# An antibody on an acidic helix of archaeal eL30

One glutamate stands out on this patch of protein surface. It sits on a helix with more acidic side chains close by, and the starting antibody reaches it from both of its chains. The protein is eL30 from Euryarchaeota, a component of the large ribosomal subunit.

The target sequence: MVDVASLIRKAVETGEVILGSERTIKGLKNGKIKMVIVSNNCPNEVKEDIRHYCSISGAKFREFNGDNHRLGAACGKPFAVSVLGIVNPGESKILEEEVEMG

The binder is an antibody Fv, a heavy and a light variable domain. The starting design: VH: EVQLVQSGAEVKKPGESLKISCKGSGYNFINHKIGWVRQMPGKGLEWMGIIYPWNSKTRYSPSFQGQVTISADKSISTAYLQWSSLKASDTAMYYCARRNTEPNRYRFDIWGQGTMVTVSS VL: DIQMTQSPSTLSASVGDRVTITCRASQSISSYLAWYQQRPGKAPKLLIYKASNLQSGVPSRFSGSGSGTEFTLTISSLQPDDFATYYCQHTYLSSPPLTFGQGTKVEIK

Predicted complex (target, then binder):
């Protein structure tokens, strides 16, 4: 099975990915986002709000099996990421139903 | 333009039921939460609980759990605070307040004008 | 439950004074703290959210600082409209209840 971190990295490198909860919710409200991925230590209230906006927009909601530092590293970033929104997966297969979050 | 308008003042007797309302306008009601706050005469603010109108999920302060019911009707953009049997100690001003759901900016940014509830024999 | 303790409970001040109000949380709340102003007979009004962010439309003489367990609200030059009661509140909904401090009444000297 392909490592989920590498699929996330591919989406960041070849597609369009929004990082951060505030920007991701704005993207969800605009119907731009196909999938949201949250870290396992994302605060429960943030996850609840993300689930709400995903439900309204039809975007998928997934939880990464790692904390915000690991999700940041998966994105190829030197900073922590608690929430990301995939607008365009590019060459990544991250949107396929068989993908395990770890 | 964004506002919360509460129902009018109530004068009740102990043992009566009561349901007061908080109508939101100027924003998408189901996208934000509604909290309820009690202020007894001459006293400070007490958080009672909160509802997410989208899914009707509620959280109560332990002090108010089982004492009141918080609900919402999203079809008319309205939240409610309800007592099945009022006590004199329920005499207070009751505020509703919108909790903005923007992460990193969570705040009770819009407040209703308050509903005075007086419970006396 | 997280308890919020304000000090002082009452202070007397004159127009133009610098006023500082403190709020202590019984356990760390990071920066999840709000400050409110309440004038007699009126609903509370949000001043500061997330410890230090000024709410839109609030005069810049109001500022907030702190994190963890200790927070301050400062009014740099008190104006006539600032004679009111001020409340802090922890705002981390993952740890309810979202308790308020007991309030600080700012009175004219």
């Amino acid at each position: 099975m392909v490592d989920v971190a590498s699929l996330i990295r591919k989406a960041v490198e070849t597609g369009e990915v929004i990082l951060g909860s505030e920007r991701t919710i704005k993207g969800l409200k605009n119907g731009k986002i196909k999938m949201v991925i949250v870290s396992n230590n994302c605060p429960n209230e943030v996850k609840e709000d993300i689930r709400h906006y995903c439900s309204i927009s039809g975007a998928k909601f997934r939880e990464f099996n790692g904390d915000n530092h690991r999700l940041g590293a998966a994105c190829g970033k030197p900073f922590a990421v608690s929430v990301l929104g995939i607008v365009n997966p590019g060459e990544s297969k991250i949107l396929e139903e068989e993908v395990e979050m770890g | 333009e964004v506002q919360l308008v509460q129902s009018g003042a109530e004068v009740k007797k102990p043992g009566e039921s009561l349901k007061i309302s908080c109508k939101g306008s100027g924003y998408n009601f189901i996208n934000h939460k509604i909290g309820w706050v009690r202020q007894m005469p001459g006293k400070g603010l007490e958080w009672m609980g909160i509802i997410y109108p989208w899914n009707s999920k509620t959280r109560y302060s332990p002090s108010f759990q089982g004492q009141v019911t918080i609900s919402a009707d999203k079809s008319i953009s309205t939240a409610y605070l309800q007592w099945s049997s009022l006590k004199a100690s329920d005499t207070a001003m009751y505020y509703c307040a919108r909790r903005n759901t923007e992460p990193n900016r969570y705040r009770f940014d819009i407040w209703g004008q308050g509903t005075m509830v007086t419970v006396s024999s | 439950d997280i308890q919020m303790t304000q000090s002082p409970s009452t202070l007397s001040a004159s127009v133009g004074d610098r006023v500082t109000i403190t709020c202590r949380a019984s356990q760390s709340i990071s920066s999840y703290l709000a400050w409110y102003q309440q004038r007699p007979g009126k609903a509370p009004k949000l001043l500061i959210y997330k410890a230090s962010n000024l709410q839109s439309g609030v005069p810049s003489r109001f500022s907030g600082s702190g994190s963890g367990t200790e927070f301050t609200l400062t009014i740099s030059s008190l104006q006539p409209d600032d004679f009111a009661t001020y409340y802090c509140q922890h705002t981390y909904l993952s740890s309810p209840p979202l308790t308020f401090g007991q309030g600080t009444k700012v009175e004219i000297k």

Everything said here about structure and binding comes from computational prediction; nothing has been measured.

Binder residues carry the prefix H: or L:, and residues without a prefix belong to the target. Numbers simply count along each chain as shown. The glutamate is Glu45. In the starting model it forms salt bridges with H:Lys33 and H:Arg99 and packs against H:Tyr106 and L:Leu93. Glu48 and Asp49 extend the acidic face, His52 and Tyr53 follow on the same helix, and Glu22, Ile25 and Lys29 line a neighbouring one. Each candidate below is compared with the template, meaning the best design up to that point.

## H:H32T

What's the verdict on H:H32T, a replacement in the first heavy-chain loop, CDR-H1? Favourable: predicted binding improves by a large margin, and Thr32 joins the template.

H:His32 only grazes Tyr53, and the smaller threonine makes no lasting contact at all. Elsewhere, L:Ser94 gains a hydrogen bond to the backbone of Glu45, while H:Lys33 loses its salt bridge with Glu48 but keeps those with Glu45 and Asp49. Little is given up at position 32 itself, yet these small shifts don't account for so large a gain.

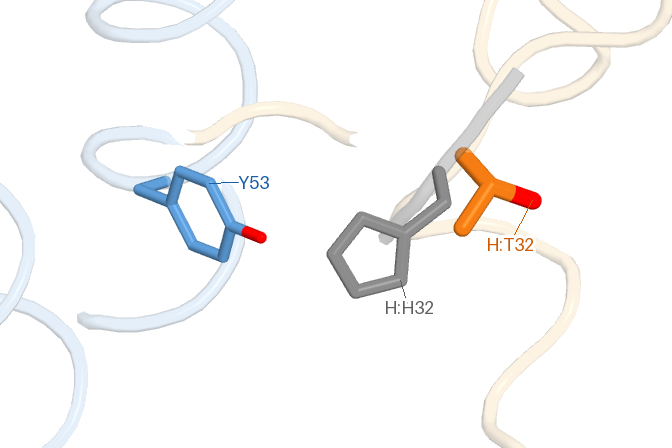
H:H32T beside the target's Tyr53, with the old side chain in gray, the new one in orange and the target's residue in blue. Each close-up shows one of several predicted models, with close polar atoms joined by dashes; the text goes by what most predictions agree on, which may be fewer bonds.

## H:N31E

Which direction does the predicted affinity move with H:N31E, one residue earlier in CDR-H1? Downward, and the template keeps its asparagine.

H:Asn31 hydrogen-bonds to His52 and packs on Tyr53. Glutamate keeps the packing and swaps the hydrogen bond for a salt bridge with Lys29, a sensible pairing of opposite charges. H:Tyr52 also gains a hydrogen bond to His52, but H:Ile30 no longer packs there. The new salt bridge perhaps fails to repay the contacts lost around His52.

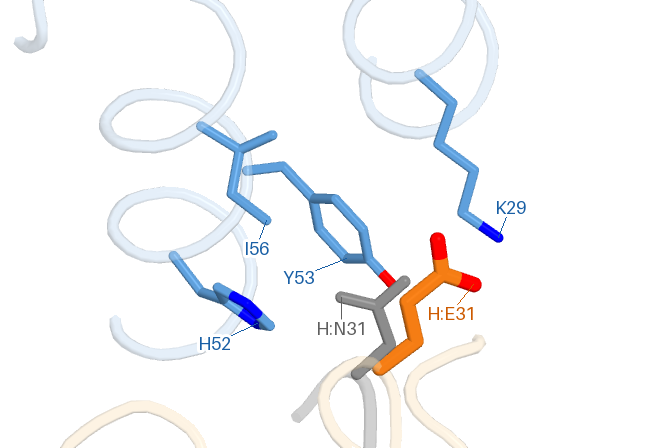
H:N31E with the target's Lys29, His52, Tyr53 and Ile56.

## H:N31V + H:T101P + H:Y106E

Suppose someone swapped in H:N31V, H:T101P and H:Y106E, one replacement in CDR-H1 and two in CDR-H3. Would that be an upgrade for binding? No, a steep downgrade by prediction, so none of them is kept.

In the template, H:Asn31 bonds to His52 and packs on Tyr53, H:Thr101 packs on Asp49 and bonds to Tyr53, and H:Tyr106 packs on Glu45, Val46 and Asp49 with a hydrogen bond to Asp49. The model can't place the candidate reliably, so its new contacts are unknown. Glutamate at 106 would bring negative charge towards Glu45 and Asp49, a likely problem, but the three effects can't be separated here.

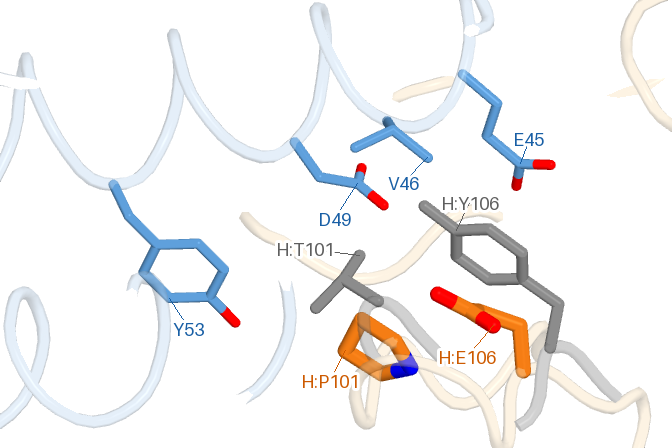
H:T101P and H:Y106E laid onto the earlier design's pose, with the target's Glu45, Val46, Asp49 and Tyr53.

## H:I30L + H:N31E + L:Q55E

Does the variant with H:I30L, H:N31E and L:Q55E enhance binding of the antibody to the target? Yes, predicted binding is better, and all three replacements enter the template.

H:Leu30 keeps the backbone hydrogen bond to His52 but not isoleucine's packing. H:Glu31 again trades the bond to His52 for a salt bridge with Lys29 and still packs on Tyr53. L:Gln55, in CDR-L2, has no lasting target contact, and neither does its glutamate successor. H:Thr101 now packs on Tyr53 and H:Asn104 on Glu22, whereas H:Tyr52 loses its contacts with Asp49 and its packing on His52. Since H:N31E alone is predicted to weaken binding, the gain depends on its company, though which partner matters is unresolved.

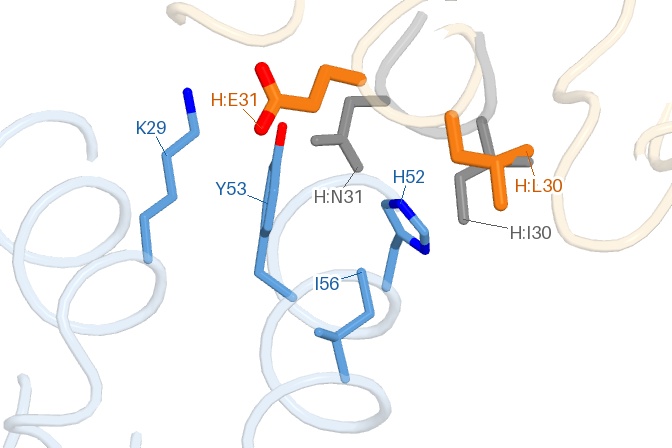
H:I30L and H:N31E with the target's Lys29, His52, Tyr53 and Ile56.

## H:L30F + H:T101V + L:L93K

Is the interaction with the target likely to be reinforced by H:L30F, H:T101V and L:L93K together? No, likely undermined, and badly; the template stands.

H:Leu30 offers its backbone to His52, H:Thr101 packs on Asp49 and Tyr53 and hydrogen-bonds to Tyr53, and L:Leu93, in CDR-L3, packs on Glu45. No dependable interface is predicted for the candidate. Valine is close to threonine in size but has no hydroxyl, so a lost bond to Tyr53 may contribute. The trial can't assign blame among the three.

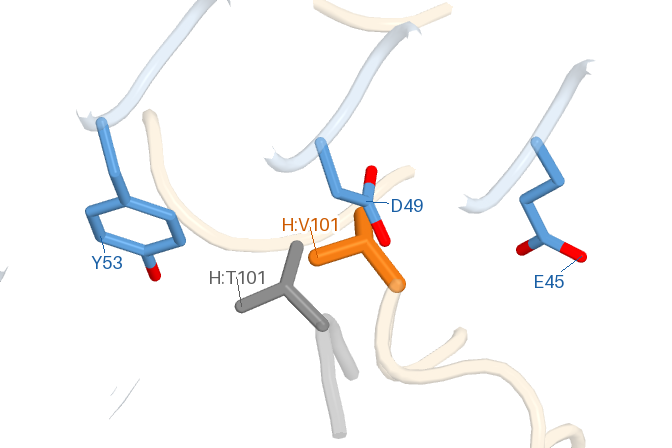
H:T101V laid onto the earlier design's pose, with the target's Glu45, Asp49 and Tyr53.

## L:S94G

Is binding better after L:S94G, a single replacement in CDR-L3, or not? Not. It's predicted to be much worse, and serine stays.

The side chain of L:Ser94 hydrogen-bonds to the backbone of Asn44 and Glu45. Glycine has no side chain to do this, and its contact with the target disappears. H:Tyr52 picks up a hydrogen bond to Asp49, but H:Thr101 stops packing on Tyr53 and H:Pro103 on Glu22. The missing hydroxyl is the likeliest reason for the drop.

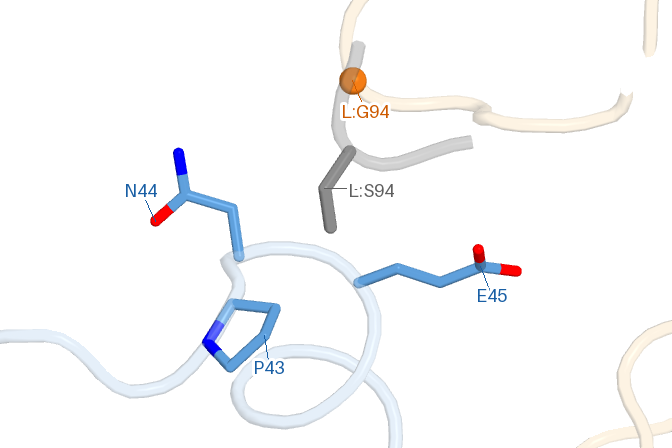
L:S94G with the target's Pro43, Asn44 and Glu45.

## H:E31N + H:P103T + H:Y106L

What's the verdict on H:E31N, H:P103T and H:Y106L in one candidate? Unfavourable, with far weaker predicted binding. The template is unchanged.

H:Glu31 pairs with Lys29 and packs on Tyr53. H:Pro103 packs on Ser21, Glu22, Ile25 and Val46, while H:Tyr106 covers Glu45, Val46 and Asp49 and bonds to Asp49. The candidate's pose is too uncertain to show what replaces all this. Leucine can't make tyrosine's side-chain hydrogen bond, and asparagine has no charge to offer Lys29; either loss could matter, and the trial doesn't weigh them.

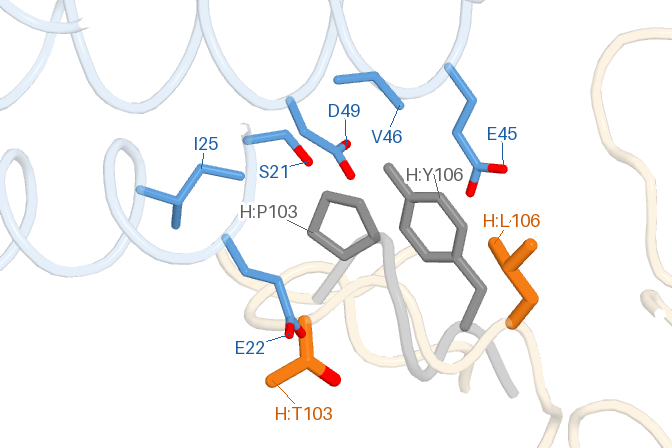
H:P103T and H:Y106L laid onto the earlier design's pose, with the target's Ser21, Glu22, Ile25, Glu45, Val46 and Asp49.

## H:Y106W

Which direction does the affinity for eL30 move with H:Y106W, now tried alone? Sharply downward, according to the prediction, so tyrosine remains.

Tryptophan is also aromatic, which makes this a test of what else tyrosine supplies as it packs on Glu45, Val46 and Asp49 and bonds to Asp49. The model finds no settled arrangement for the variant. An aromatic ring alone is apparently not enough: tryptophan is bulkier and lacks tyrosine's hydroxyl, and either difference may be to blame.

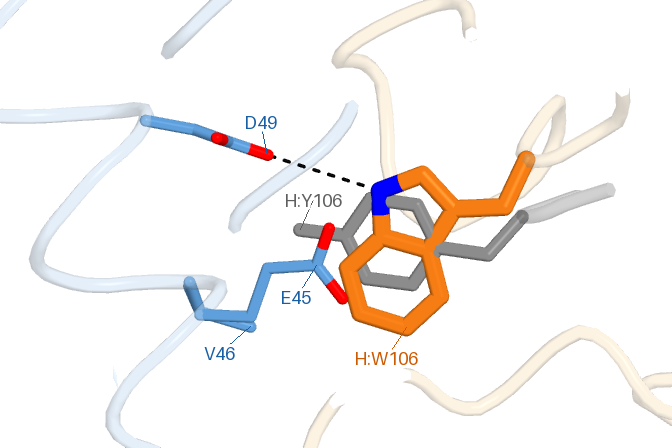
H:Y106W with the target's Glu45, Val46 and Asp49.

## H:Y52K + H:W54N + H:T101S

Suppose someone swapped in H:Y52K and H:W54N in CDR-H2, plus H:T101S in CDR-H3. Would that be an upgrade? No, the prediction is a severe downgrade, and the template carries on without them.

H:Tyr52 packs on Glu48, H:Trp54 packs on His52, and H:Thr101 packs on Asp49 and Tyr53 with a hydrogen bond to the latter. How the candidate would sit is unclear. Two aromatic side chains disappear at once, which plausibly costs packing along the helix, but the separate contributions stay hidden.

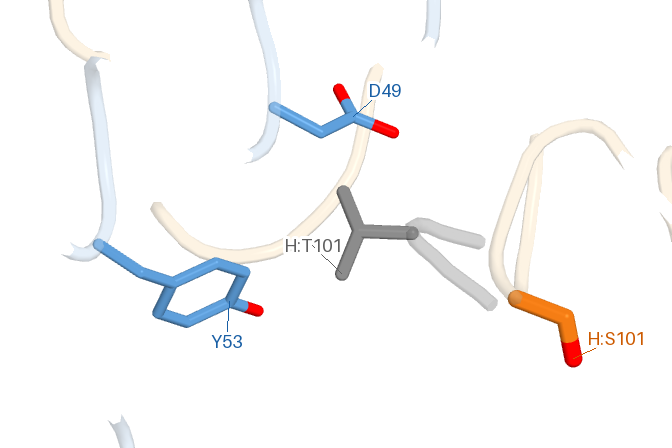
H:T101S laid onto the earlier design's pose, with the target's Asp49 and Tyr53.

## H:Y52R

Does the H:Y52R variant enhance binding to the target? No, it greatly reduces it in the prediction, and H:Tyr52 is retained.

On paper, arginine looks at home here. It gives up tyrosine's packing on Glu48 but forms a salt bridge with Asp49 and packs on Asp49 and His52. H:Trp54 also reaches Ile56, and L:Tyr92 reaches Pro43. Against that, H:Thr101 loses its packing on Tyr53 and H:Pro103 its packing on Glu22. The contacts alone don't explain so large a fall.

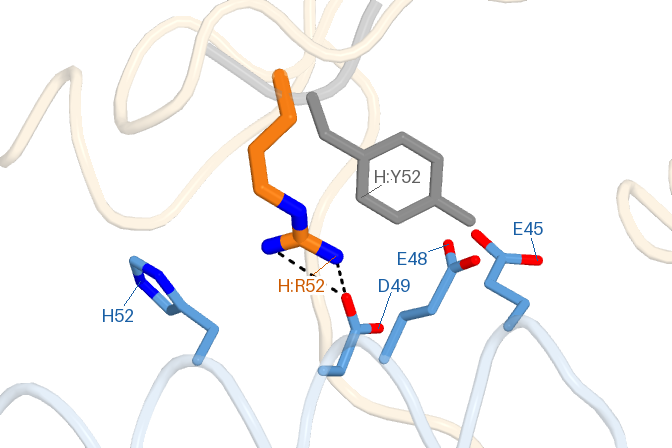
H:Y52R with the target's Glu45, Glu48, Asp49 and His52.

## H:L30I + H:K57R + L:S94P

Is the interaction likely to be reinforced by H:L30I, H:K57R and L:S94P? No, likely undermined by a wide margin; all three are dropped.

H:Leu30 makes a backbone hydrogen bond to His52, H:Lys57 a salt bridge with Glu48, and L:Ser94 side-chain hydrogen bonds to the backbone of Asn44 and Glu45. The candidate yields no pose worth reading in detail. Arginine preserves the positive charge at 57, but proline, like glycine, lacks serine's hydroxyl. That fits the loss predicted for L:S94G, without excluding the other two.

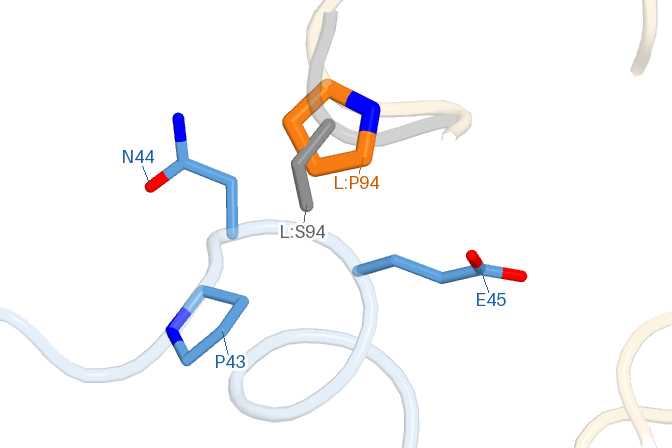
L:S94P laid onto the earlier design's pose, with the target's Pro43, Asn44 and Glu45.

## H:Y52R + H:E102N + H:N104D

Is binding better after H:Y52R, H:E102N and H:N104D, or not? Not. It's predicted to be far worse than the template, which is left alone.

H:Arg52 again bridges to Asp49 and packs on Asp49 and His52. In CDR-H3, H:Glu102 sits near the like-charged Glu22, and asparagine turns that into packing. H:Asn104, which bonds to and packs on Glu22, becomes an aspartate that recreates the clash of charges. H:Tyr106 gains a hydrogen bond to the backbone of Glu45, yet H:Thr101 and H:Pro103 lose the same packing as with H:Y52R alone. That replacement is already harmful by itself in the predictions, so the other two can't be judged separately.

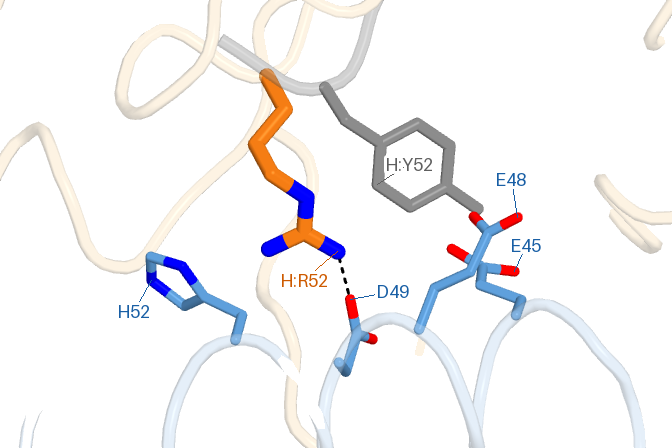
H:Y52R, from the triple replacement, with the target's Glu45, Glu48, Asp49 and His52.

## L:L93W

What's the verdict on L:L93W in CDR-L3? Unfavourable, with much weaker predicted binding, and leucine holds its place.

L:Leu93 packs on Glu45. Tryptophan does that too, and adds packing and a hydrogen bond to Glu48. H:Tyr52 shifts from Glu48 to His52 and Asp49, and H:Trp54 gains Ile56. Meanwhile H:Asn104 stops packing on Glu22, and L:Ser94 loses its bond to Asn44. The larger side chain may disturb its neighbours, though the contact list looks too even to settle the matter.

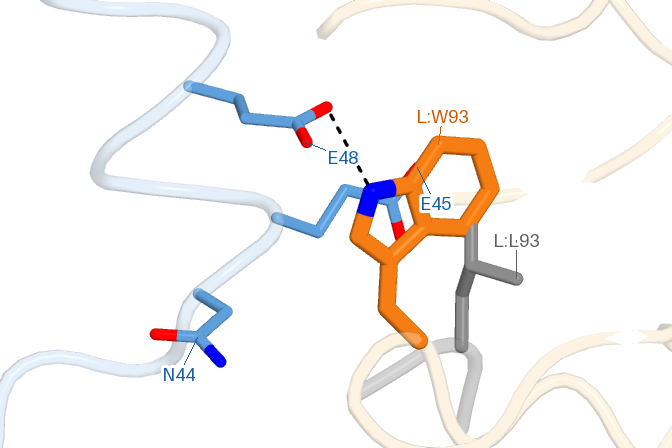
L:L93W with the target's Asn44, Glu45 and Glu48.

## L:L93K

Which direction does the predicted affinity move with L:L93K on its own? Steeply downward, so the template keeps L:Leu93.

A lysine facing Glu45 sounds attractive, but no well-defined interface emerges from the model. Leucine's packing on Glu45 is the only contact known to be at stake. Opposite charge evidently doesn't guarantee a gain; lysine's poorer fit for a nonpolar role is one possible reason.

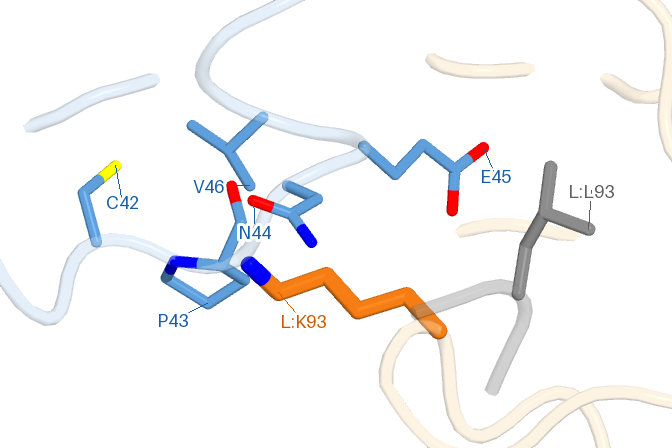
L:L93K laid onto the earlier design's pose, with the target's Cys42, Pro43, Asn44, Glu45 and Val46.

## H:Y106E

Suppose someone swapped in H:Y106E without any companions. Would that be an upgrade for binding? No, a major downgrade is predicted, and H:Tyr106 stays.

Tyrosine packs on Glu45, Val46 and Asp49 and hydrogen-bonds to Asp49. Glutamate's own placement is unresolved, but it would put a negative charge among acidic residues and remove the aromatic ring. Repulsion is the probable cause.

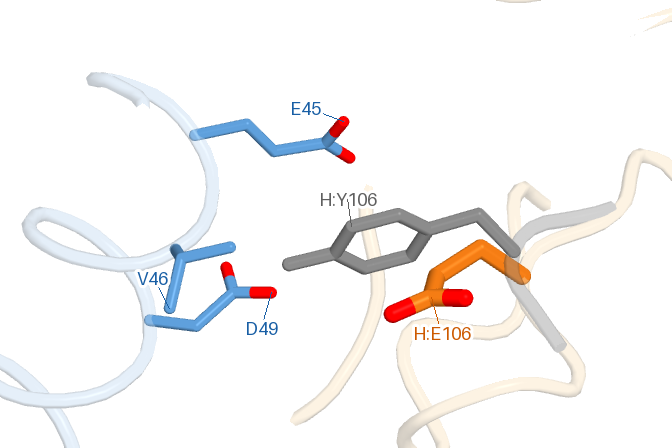
H:Y106E laid onto the earlier design's pose, with the target's Glu45, Val46 and Asp49.

## H:E31D + H:R99K + H:R105D

Does the variant with H:E31D, H:R99K and H:R105D enhance binding? No, predicted binding drops heavily, and the template stays put.

All three positions hold salt bridges: H:Glu31 with Lys29, H:Arg99 with Glu45, and H:Arg105 with Glu22. The model gives no firm picture of the replacements. The first two preserve charge, but H:R105D reverses it opposite Glu22, making it the most suspect of the three, though not a proven culprit.

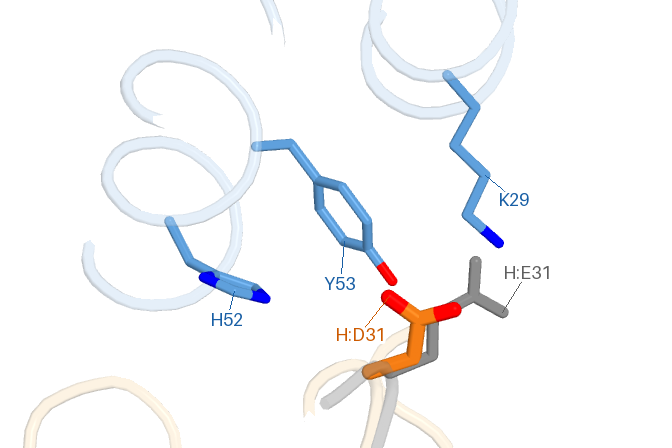
H:E31D laid onto the earlier design's pose, with the target's Lys29, His52 and Tyr53.

## The design that remains

The overall best is the template carrying H:H32T, H:I30L, H:N31E and L:Q55E, with predicted binding far better than the start. Its sequence: VH: EVQLVQSGAEVKKPGESLKISCKGSGYNFLETKIGWVRQMPGKGLEWMGIIYPWNSKTRYSPSFQGQVTISADKSISTAYLQWSSLKASDTAMYYCARRNTEPNRYRFDIWGQGTMVTVSS VL: DIQMTQSPSTLSASVGDRVTITCRASQSISSYLAWYQQRPGKAPKLLIYKASNLESGVPSRFSGSGSGTEFTLTISSLQPDDFATYYCQHTYLSSPPLTFGQGTKVEIK

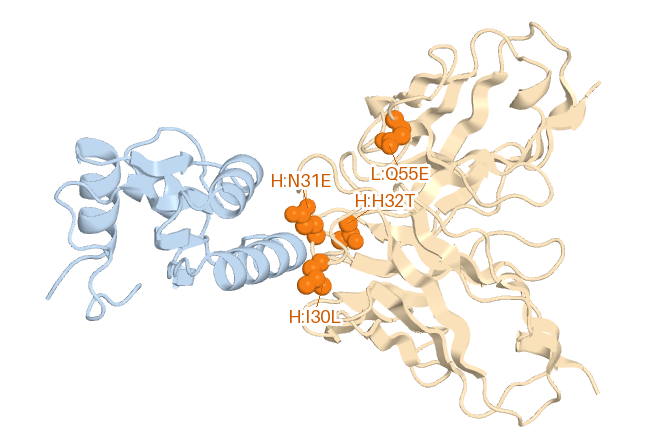
The whole final complex, with the target in pale blue, the binder in pale orange and the side chains that differ from the start as orange spheres.

## What this target wants from a binder

The predictions favour positive charge against the acidic surface: H:Lys33 and H:Arg99 at Glu45, H:Lys57 at Glu48 and H:Arg105 at Glu22. Placement matters as much as charge, though, since H:Y52R and L:L93K both look harmful alone.

The clearest advice concerns four positions tested singly. Keep tyrosine at H:106, where neither tryptophan nor glutamate substitutes for it. Keep tyrosine at H:52, even though arginine gains a salt bridge. Keep the modest, nonpolar leucine at L:93, and a side chain that can hydrogen-bond to the target's backbone at L:94, where serine serves and glycine fails.

At H:32, a small threonine is favoured over histidine. Glutamate at H:31 suits Lys29, but is predicted to help only alongside H:I30L and L:Q55E. H:Thr101, H:Trp54 and H:Pro103 make useful-looking contacts, yet were changed only in groups, so their individual worth remains open. Above all, avoid adding negative charge beside Glu22, Glu45 and Asp49, and don't judge a replacement by its new contacts alone.